# Nanobody design against divalent-cation tolerance protein CutA

Target, CutA from an unclassified Polaromonas: METSNDFCLLMTSVDSEAAAQALAGGMVEAGLAACVQVVPTTSFYVWKGDSRREAEYLLLAKTRTARVPALEDFIRAHHPYEIPELLQLPVAAGSVGYLAWLREGTRAAPLPPAPVQE

Starting nanobody, numbered sequentially: EVQLVESGGGVVQPGGSLRLSCAASGFTFSRKNMYWYRQAAGIERELIASISTSGATLYVDSVKGRFTISRDNSENTMYLQMNSLRAEDTGLYYCATGKPGSVGGERVWGQGTLVTVSS

Here is the predicted structure of the unmutated complex.
């Protein structure tokens, strides 16, 4: 296990699977997250005095902490909610190989004129 | 009062094209992300495309490459250009504002415009 402050999960949720897949795919394609997991959930909350129960899709974006400002901008631009859930969960430690993969998957978006690969 | 009015729906053959419009009023259109949804019979409304205040776009897989969302902030209007239409694109098309938040609230919807793709 490698301890580091350089990695985090960014957590958000949406109310349809198609929206979740579009956001998740966009985050990975833009290099803003190395992996985004989409998990069906049921959200329970109170709104204006009424108990609500809604099906949602939780997105867990695994990324470098340094990418969070750009990832937040992406989510705010495309999220179907005006005020979406956006929570950053720091990664206290991870396996060396996985963190290296995570770092490489988030290193360069947008690329300046073509840094030499690796 | 926030109002959204869709237009441009109609009957078209498979492979055809349509352009939908959404006229917006009652809010500062240029400061809001905007969305297209569609509803086929017996299914809940589902997001198909979004456009940010700066014009950045996102599409669901089922329409990617065939539909183009755009906006004209000077006319308070959003558009959906639909090309290569398929029978499964048949449905009621809605423009929408964003849901106020994860903790509740409702989107503002238009009344919808019907698109029928049939031979």
């Amino acid at each position: 296990m490698e301890t580091s402050n350089d990695f985090c999960l960014l957590m958000t949720s949406v109310d349809s699977e198609a929206a979740a897949q579009a956001l998740a795919g966009g985050m990975v394609e833009a290099g803003l997250a190395a992996c985004v997991q989409v998990v069906p959930t049921t959200s329970f909350y109170v709104w204006k005095g009424d108990s609500r129960r809604e099906a949602e899709y939780l997105l867990l974006a695994k990324t470098r902490t340094a990418r969070v400002p750009a990832l937040e901008d992406f989510i705010r631009a495309h999220h179907p909610y005006e005020i979406p859930e956006l929570l950053q969960l720091p990664v206290a430690a991870g396996s060396v190989g996985y963190l290296a993969w995570l770092r490489e998957g988030t290193r360069a978006a947008p690329l300046p004129p073509a840094p030499v690969q690796e | 009062e926030v109002q959204l009015v869709e237009s441009g729906g109609g009957v078209v053959q498979p492979g055809g094209s349509l352009r939908l419009s959404c006229a917006a009023s009652g809010f500062t259109f240029s400061r809001k992300n905007m969305y297209w949804y569609r509803q086929a019979a017996g299914i809940e409304r589902e997001l198909i495309a979004s456009i940010s205040t700066s014009g950045a776009t996102l599409y669901v897989d089922s329409v990617k490459g065939r539909f183009t969302i755009s906006r004209d902030n000077s006319e308070n209007t959003m558009y959906l250009q639909m090309n290569s239409l398929r029978a499964e694109d048949t449905g009621l098309y809605y423009c929408a504002t964003g849901k106020p938040g994860s903790v509740g609230g409702e989107r503002v919807w238009g009344q919808g415009t019907l698109v029928t793709v049939s031979s």

All structures and outcomes here come from computed predictions of the interface, not from measurements.

## The target's helices and Pro80 loop

The first variant is S50T/L58R, in the binder's CDR2. Ser50 grazes target His78, while Leu58 rests against target Ala22, Leu23 and His78. Predicted binding is much weaker, so the starting sequence remains the working design. No reliable pose emerges, though a charged arginine plausibly suits this largely nonpolar patch poorly.

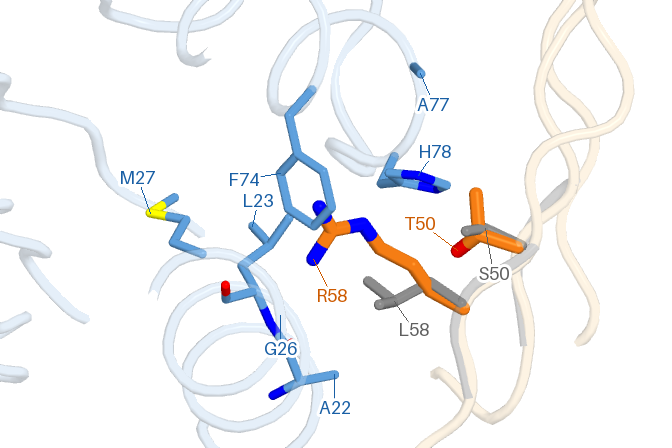
S50T/L58R laid onto the earlier pose near target Ala22, Leu23 and His78, with old side chains gray, new ones orange and target residues blue. These views use one predicted model apiece and draw its polar contacts as dashes; the description keeps to bonds found in a majority of the models.

L58Q/K99R/V103L changes the same leucine and part of CDR3. Binder Lys99 forms a salt bridge with target Glu54, lies against Tyr81 and shares backbone hydrogen bonds with Pro80 and Glu82; binder Val103 touches target Trp47. The variant comes out behind in the prediction. Without a dependable pose, the cause stays open.

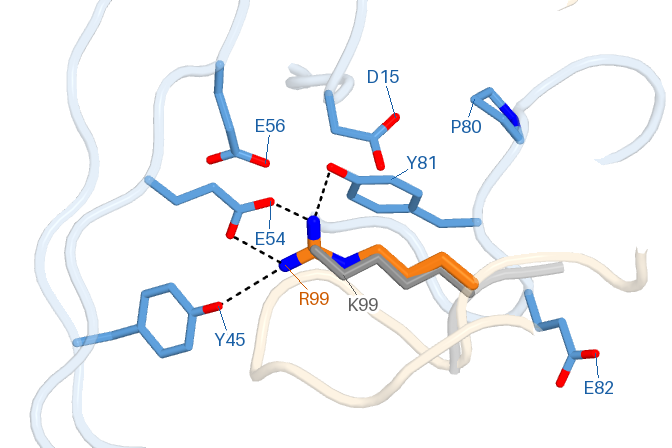
K99R beside target Glu54, Pro80, Tyr81 and Glu82.

N33F/K99A replaces that lysine along with binder Asn33, which hydrogen-bonds to the backbone of target Arg76 and Ala77. The pair is expected to hurt. The binder docks differently, with Phe33 against target residues Ala77 to Pro80 and Ala99 scarcely in contact. Losing the polar interactions at both positions may be the cost.

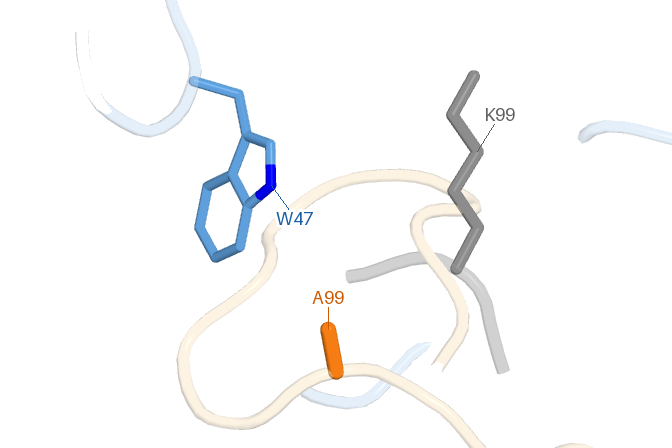
K99A near target Trp47, with the old binder laid onto the new pose.

## CDR3 and the target's aromatic residues

In G98P/P100R/G105N, the binder's original Gly98 skims target Pro80 and Glu82, Pro100 shares a backbone hydrogen bond with target Ile83, and Gly105 skims target Trp47. The calculation favors the variant, which becomes the working design.

The pose shifts: Pro98 sits against target Tyr81 and Glu82, Asn105 touches target Tyr81 and hydrogen-bonds to Asp15, and Arg100 makes little contact. Binder Ser50 gains a hydrogen bond to target His78, Leu58 reaches target Phe74 and Val103 reaches target Ile83, while Lys99 loses most of its contacts. Proline may stiffen the loop usefully, but no replacement is tested alone.

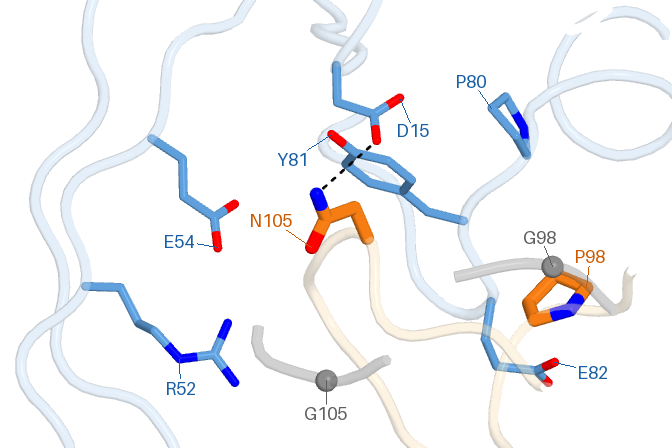
G98P and G105N near target Asp15, Tyr81 and Glu82, with the old binder laid onto the new pose.

Next is V103F/G104K. Binder Val103 lies against target Trp47 and Ile83, and Gly104 only brushes target Tyr45 and Tyr81. Predicted binding is stronger, and both replacements are carried forward.

Phe103 adds contact with target Tyr45 and a backbone hydrogen bond with Ile83. Binder Lys104 lies along target Tyr45 and Tyr81 and forms a salt bridge with Glu56. Fuller coverage of the aromatic surface and the new charge pair probably outweigh the polar bonds lost by binder Ser102, Asn105 and Glu106.

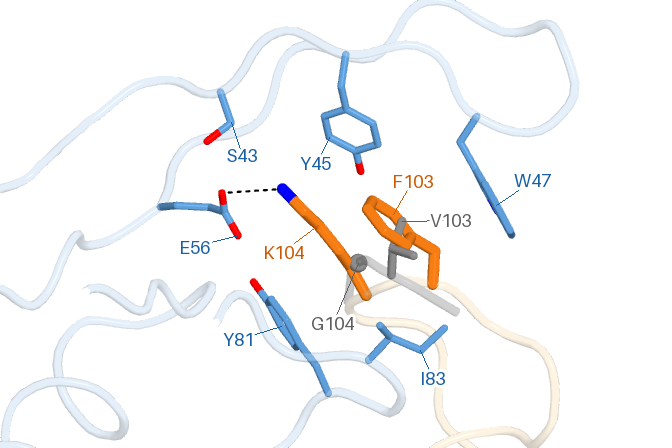
V103F/G104K among target Tyr45, Trp47, Glu56, Tyr81 and Ile83.

## Around target Arg76 and Ala77

N33G/S52Y alters binder residues that both touch target Ala77, with Asn33 also bonding to the backbone there. It is computed to be strongly unfavorable and yields no trustworthy pose. Glycine cannot supply the side-chain hydrogen bonds, and tyrosine may be too large for the serine's place.

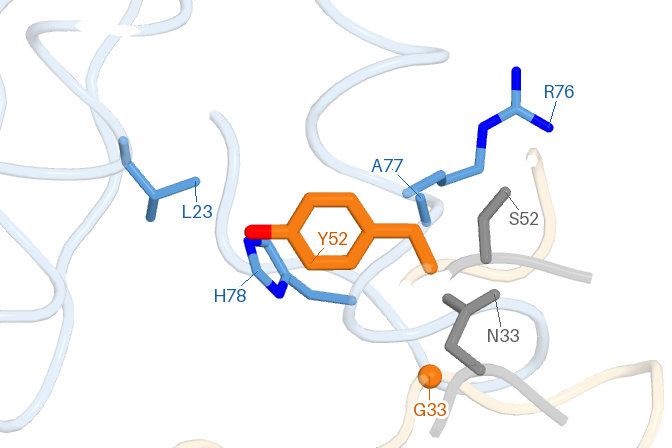
N33G/S52Y beside target Arg76, Ala77 and His78.

N33Y/N105S again replaces Asn33, now with binder Asn105, which rests on target Asp15 and Tyr81. This variant falls far behind in the prediction. Its placement is uncertain, but an aromatic ring probably cannot reproduce the short amide's bonds to the target backbone.

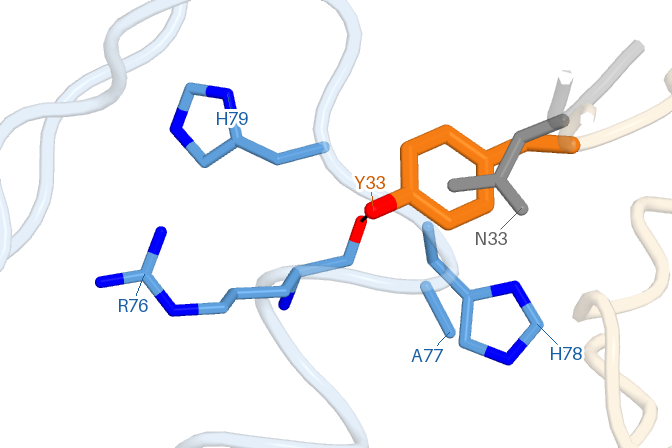
N33Y near target Arg76, Ala77, His78 and His79.

S52I/E106Y changes the serine on target Ala77 and a glutamate that grazes target Trp47. The calculation strongly disfavors it and gives no reliable pose. Crowding by the branched isoleucine is one possibility, though the tyrosine could also contribute.

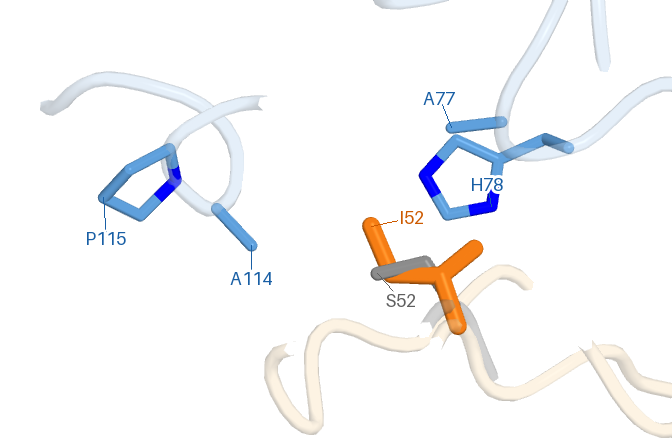
S52I beside target Ala77 and His78.

## The helical patch and the charged contacts

L58M/G101R replaces the leucine nestled among target Ala22, Leu23, Phe74 and His78, and a glycine lightly touching target Trp47 and Glu82. It is expected to hurt considerably. Met58 misses target Phe74, Arg101 adds little, and binder Phe103 loses target Tyr45 and its backbone bond, although some polar bonds return elsewhere. Leucine's branched shape may fit best, or CDR3 may need the glycine's flexibility.

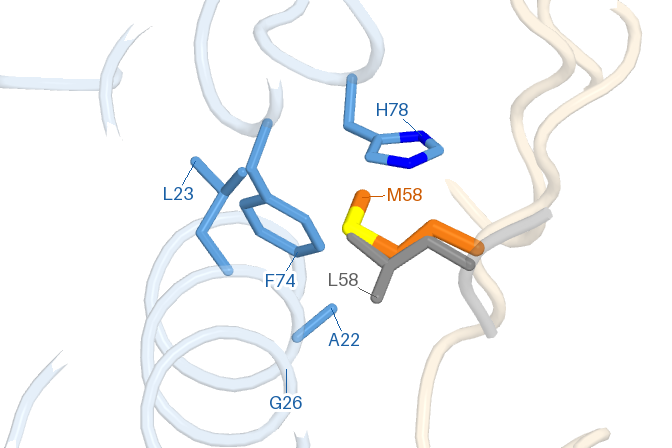
L58M among target Ala22, Leu23, Phe74 and His78.

K32N/Y59V/K104V replaces the lysines paired with target Glu82 and Glu56, plus a tyrosine that skims target Ala22. Predicted binding is weaker. Asn32 has no stable contact, Val59 stays marginal, and Val104 touches target Tyr45 and Trp47. The missing salt bridges are a likely cause, despite new hydrogen bonds from CDR3.

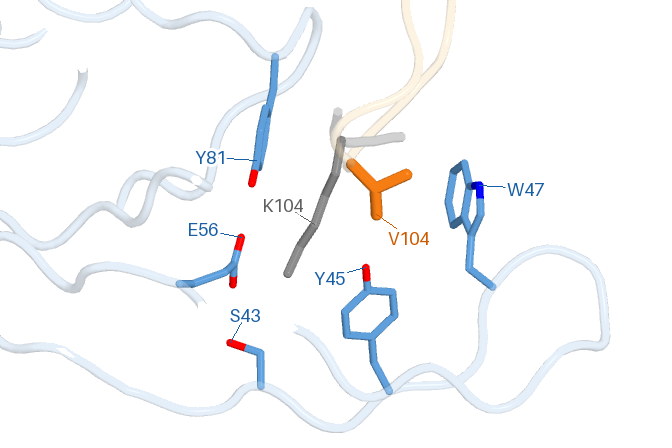
K104V near target Tyr45, Trp47, Glu56 and Tyr81.

N33K/L58M/R107W changes the backbone-bonding asparagine, the leucine on the helical patch, and an arginine paired with target Asp15. The combination is computed to be very unfavorable. No dependable pose results, and any of the replacements could be responsible.

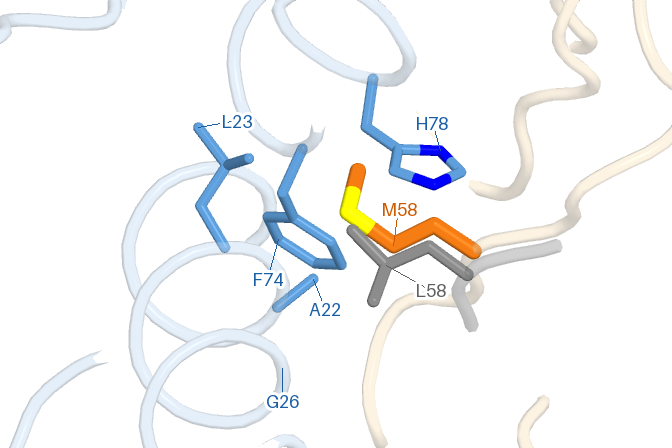
L58M with target Ala22, Leu23, Gly26, Phe74 and His78.

L58A/N105G shortens the same leucine and the asparagine lying on target Asp15 and Tyr81. Predicted binding is far weaker, with no settled pose. Alanine is probably too short to cover the nonpolar patch.

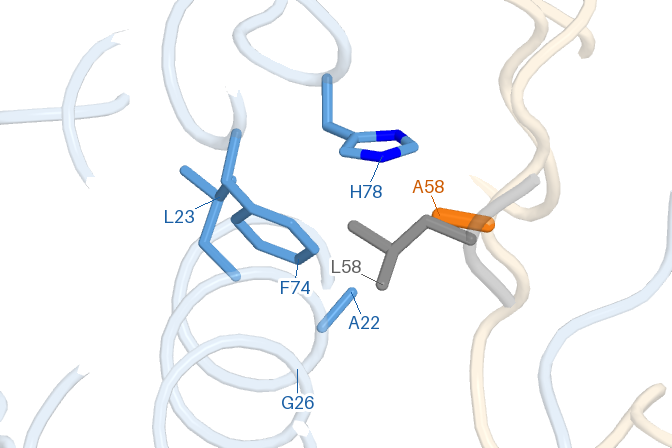
L58A facing target Ala22, Leu23, Phe74 and His78.

## Target Ala77 to Ile83 and its neighbors

S52D/N105L replaces the serine against target Ala77 and the asparagine against target Asp15 and Tyr81. It comes out far behind in the prediction. Both new residues keep those neighbors, while binder Phe103 loses its backbone bond and Glu106 gains polar contacts. These changes do not readily explain so large a drop.

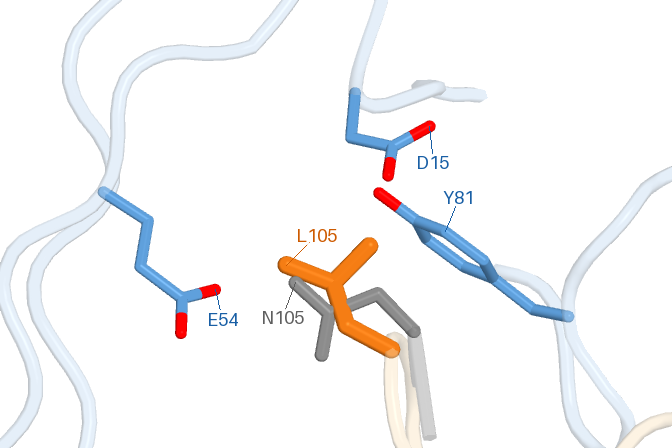
N105L near target Asp15, Glu54 and Tyr81.

N33H/K99R changes the asparagine bonded to target Arg76 and Ala77, and a lysine that now only grazes target Glu82. It is heavily disfavored by the calculation. His33 keeps the hydrogen bond to target Arg76 but not to Ala77, and binder Tyr35, Leu58 and Phe103 each lose some contact. The ring may disturb the fit nearby.

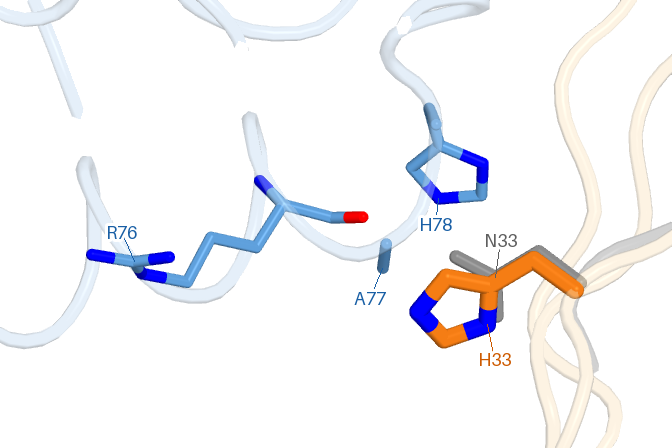
N33H beside target Arg76, Ala77 and His78.

Y35W/P98Y replaces binder Tyr35, which covers target His78, His79 and Pro80 and hydrogen-bonds to the His79 backbone, and the proline on target Tyr81 and Glu82. It is expected to hurt greatly. Trp35 bonds to the backbone of target His78 instead, Tyr98 misses target Tyr81, and the binder's Lys32 salt bridge and Phe103 backbone bond disappear. The larger rings may fit this target loop poorly.

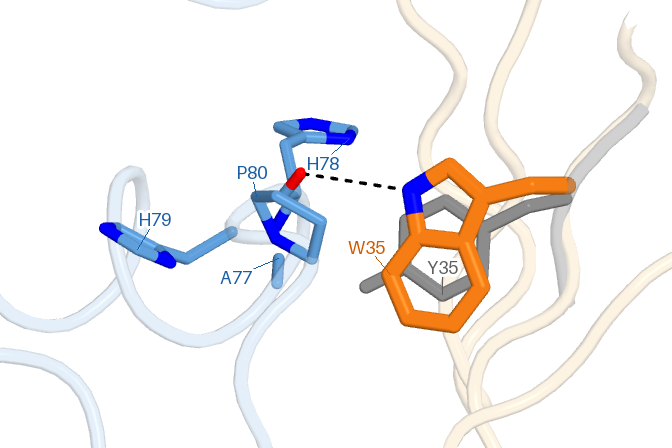
Y35W against target His78, His79 and Pro80.

L58R/K104R puts arginine in place of the helical-patch leucine and the lysine paired with target Glu56. Predicted binding is much weaker, and the pose is unresolved. Position 104 keeps its charge, so suspicion falls more on Arg58, also present in the first variant.

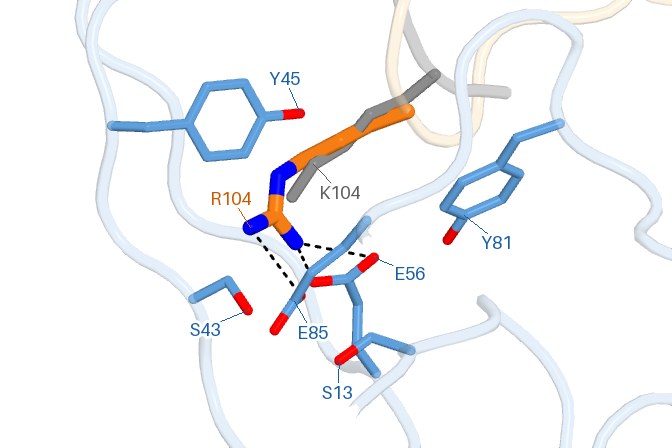
K104R near target Tyr45, Glu56 and Tyr81.

Y35F/N105G removes the hydroxyl from the tyrosine bonded to target His79, and the side chain resting on target Asp15 and Tyr81. It is computed to be favorable and becomes the working design.

Phe35 still covers target His78, His79 and Pro80, Gly105 makes little contact, and binder Lys104 now also lies against target Glu56. The ring at position 35 seems to matter more than its hydrogen bond, though the replacements cannot be separated. Binder Phe103 loses its backbone bond here too, so that loss alone is unlikely to explain earlier setbacks.

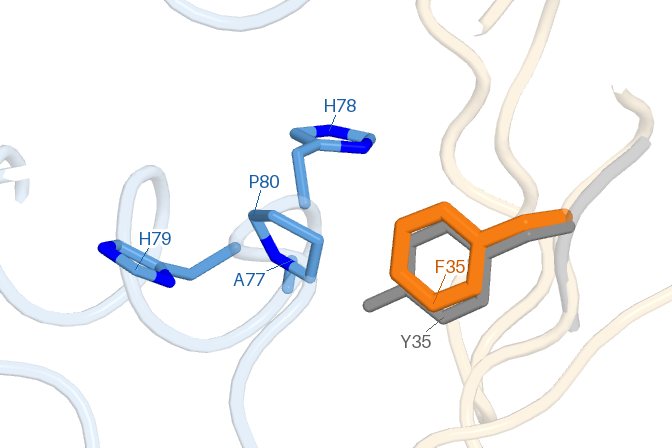
Y35F against target His78, His79 and Pro80.

S52V/F103L/R107W changes the serine on target Ala77, the phenylalanine on target Tyr45, Trp47 and Ile83, and the arginine paired with target Asp15. The calculation strongly disfavors it, offering no reliable pose. Crowding, reduced aromatic contact and a lost salt bridge are all plausible causes.

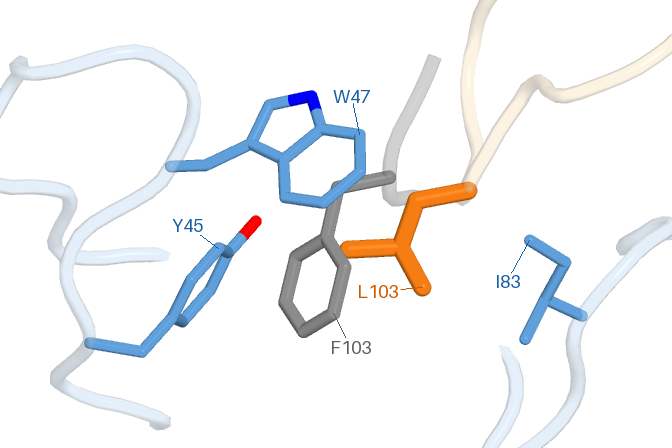
F103L among target Tyr45, Trp47 and Ile83.

## What CutA wants from a binder

The best design is the one reached with Y35F/N105G. It differs from the start by Y35F/G98P/P100R/V103F/G104K, position 105 having returned to glycine. Its interface is modelled with confidence, and its predicted binding is far stronger than the starting nanobody's.

Final sequence: EVQLVESGGGVVQPGGSLRLSCAASGFTFSRKNMFWYRQAAGIERELIASISTSGATLYVDSVKGRFTISRDNSENTMYLQMNSLRAEDTGLYYCATPKRGSFKGERVWGQGTLVTVSS

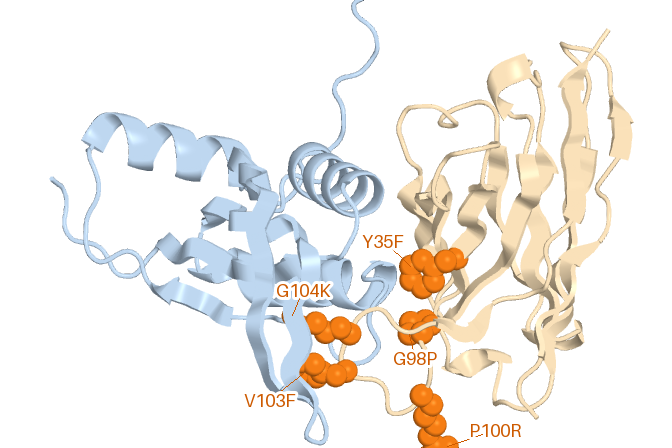
The final complex, with the target pale blue, the binder pale orange and side chains that differ from the start as orange spheres.

On the target's helices, the predictions favor leucine at binder position 58, covering target Ala22, Leu23, Phe74 and His78. Nearby they favor small polar side chains: Asn33 for the backbone of target Arg76 and Ala77, Ser50 for target His78, and Ser52 against target Ala77. A phenyl ring at binder position 35 suits target His78 to Pro80.

In CDR3, they favor Pro98 against target Tyr81 and Glu82, an aromatic residue at 103 over target Tyr45, Trp47 and Ile83, and Lys104 reaching target Glu56. Position 105 appears not to need a side chain. Binder Lys32, Lys64 and Arg107 supply positive partners for target Glu82, Glu29 and Asp15, respectively.

The predictions argue against replacing binder Leu58 or Asn33, enlarging Ser52, putting bulkier rings at 35 and 98, or removing the salt-bridging charges at 32, 104 and 107. Every variant combines replacements, so these preferences are inferences, firmest where different combinations point the same way.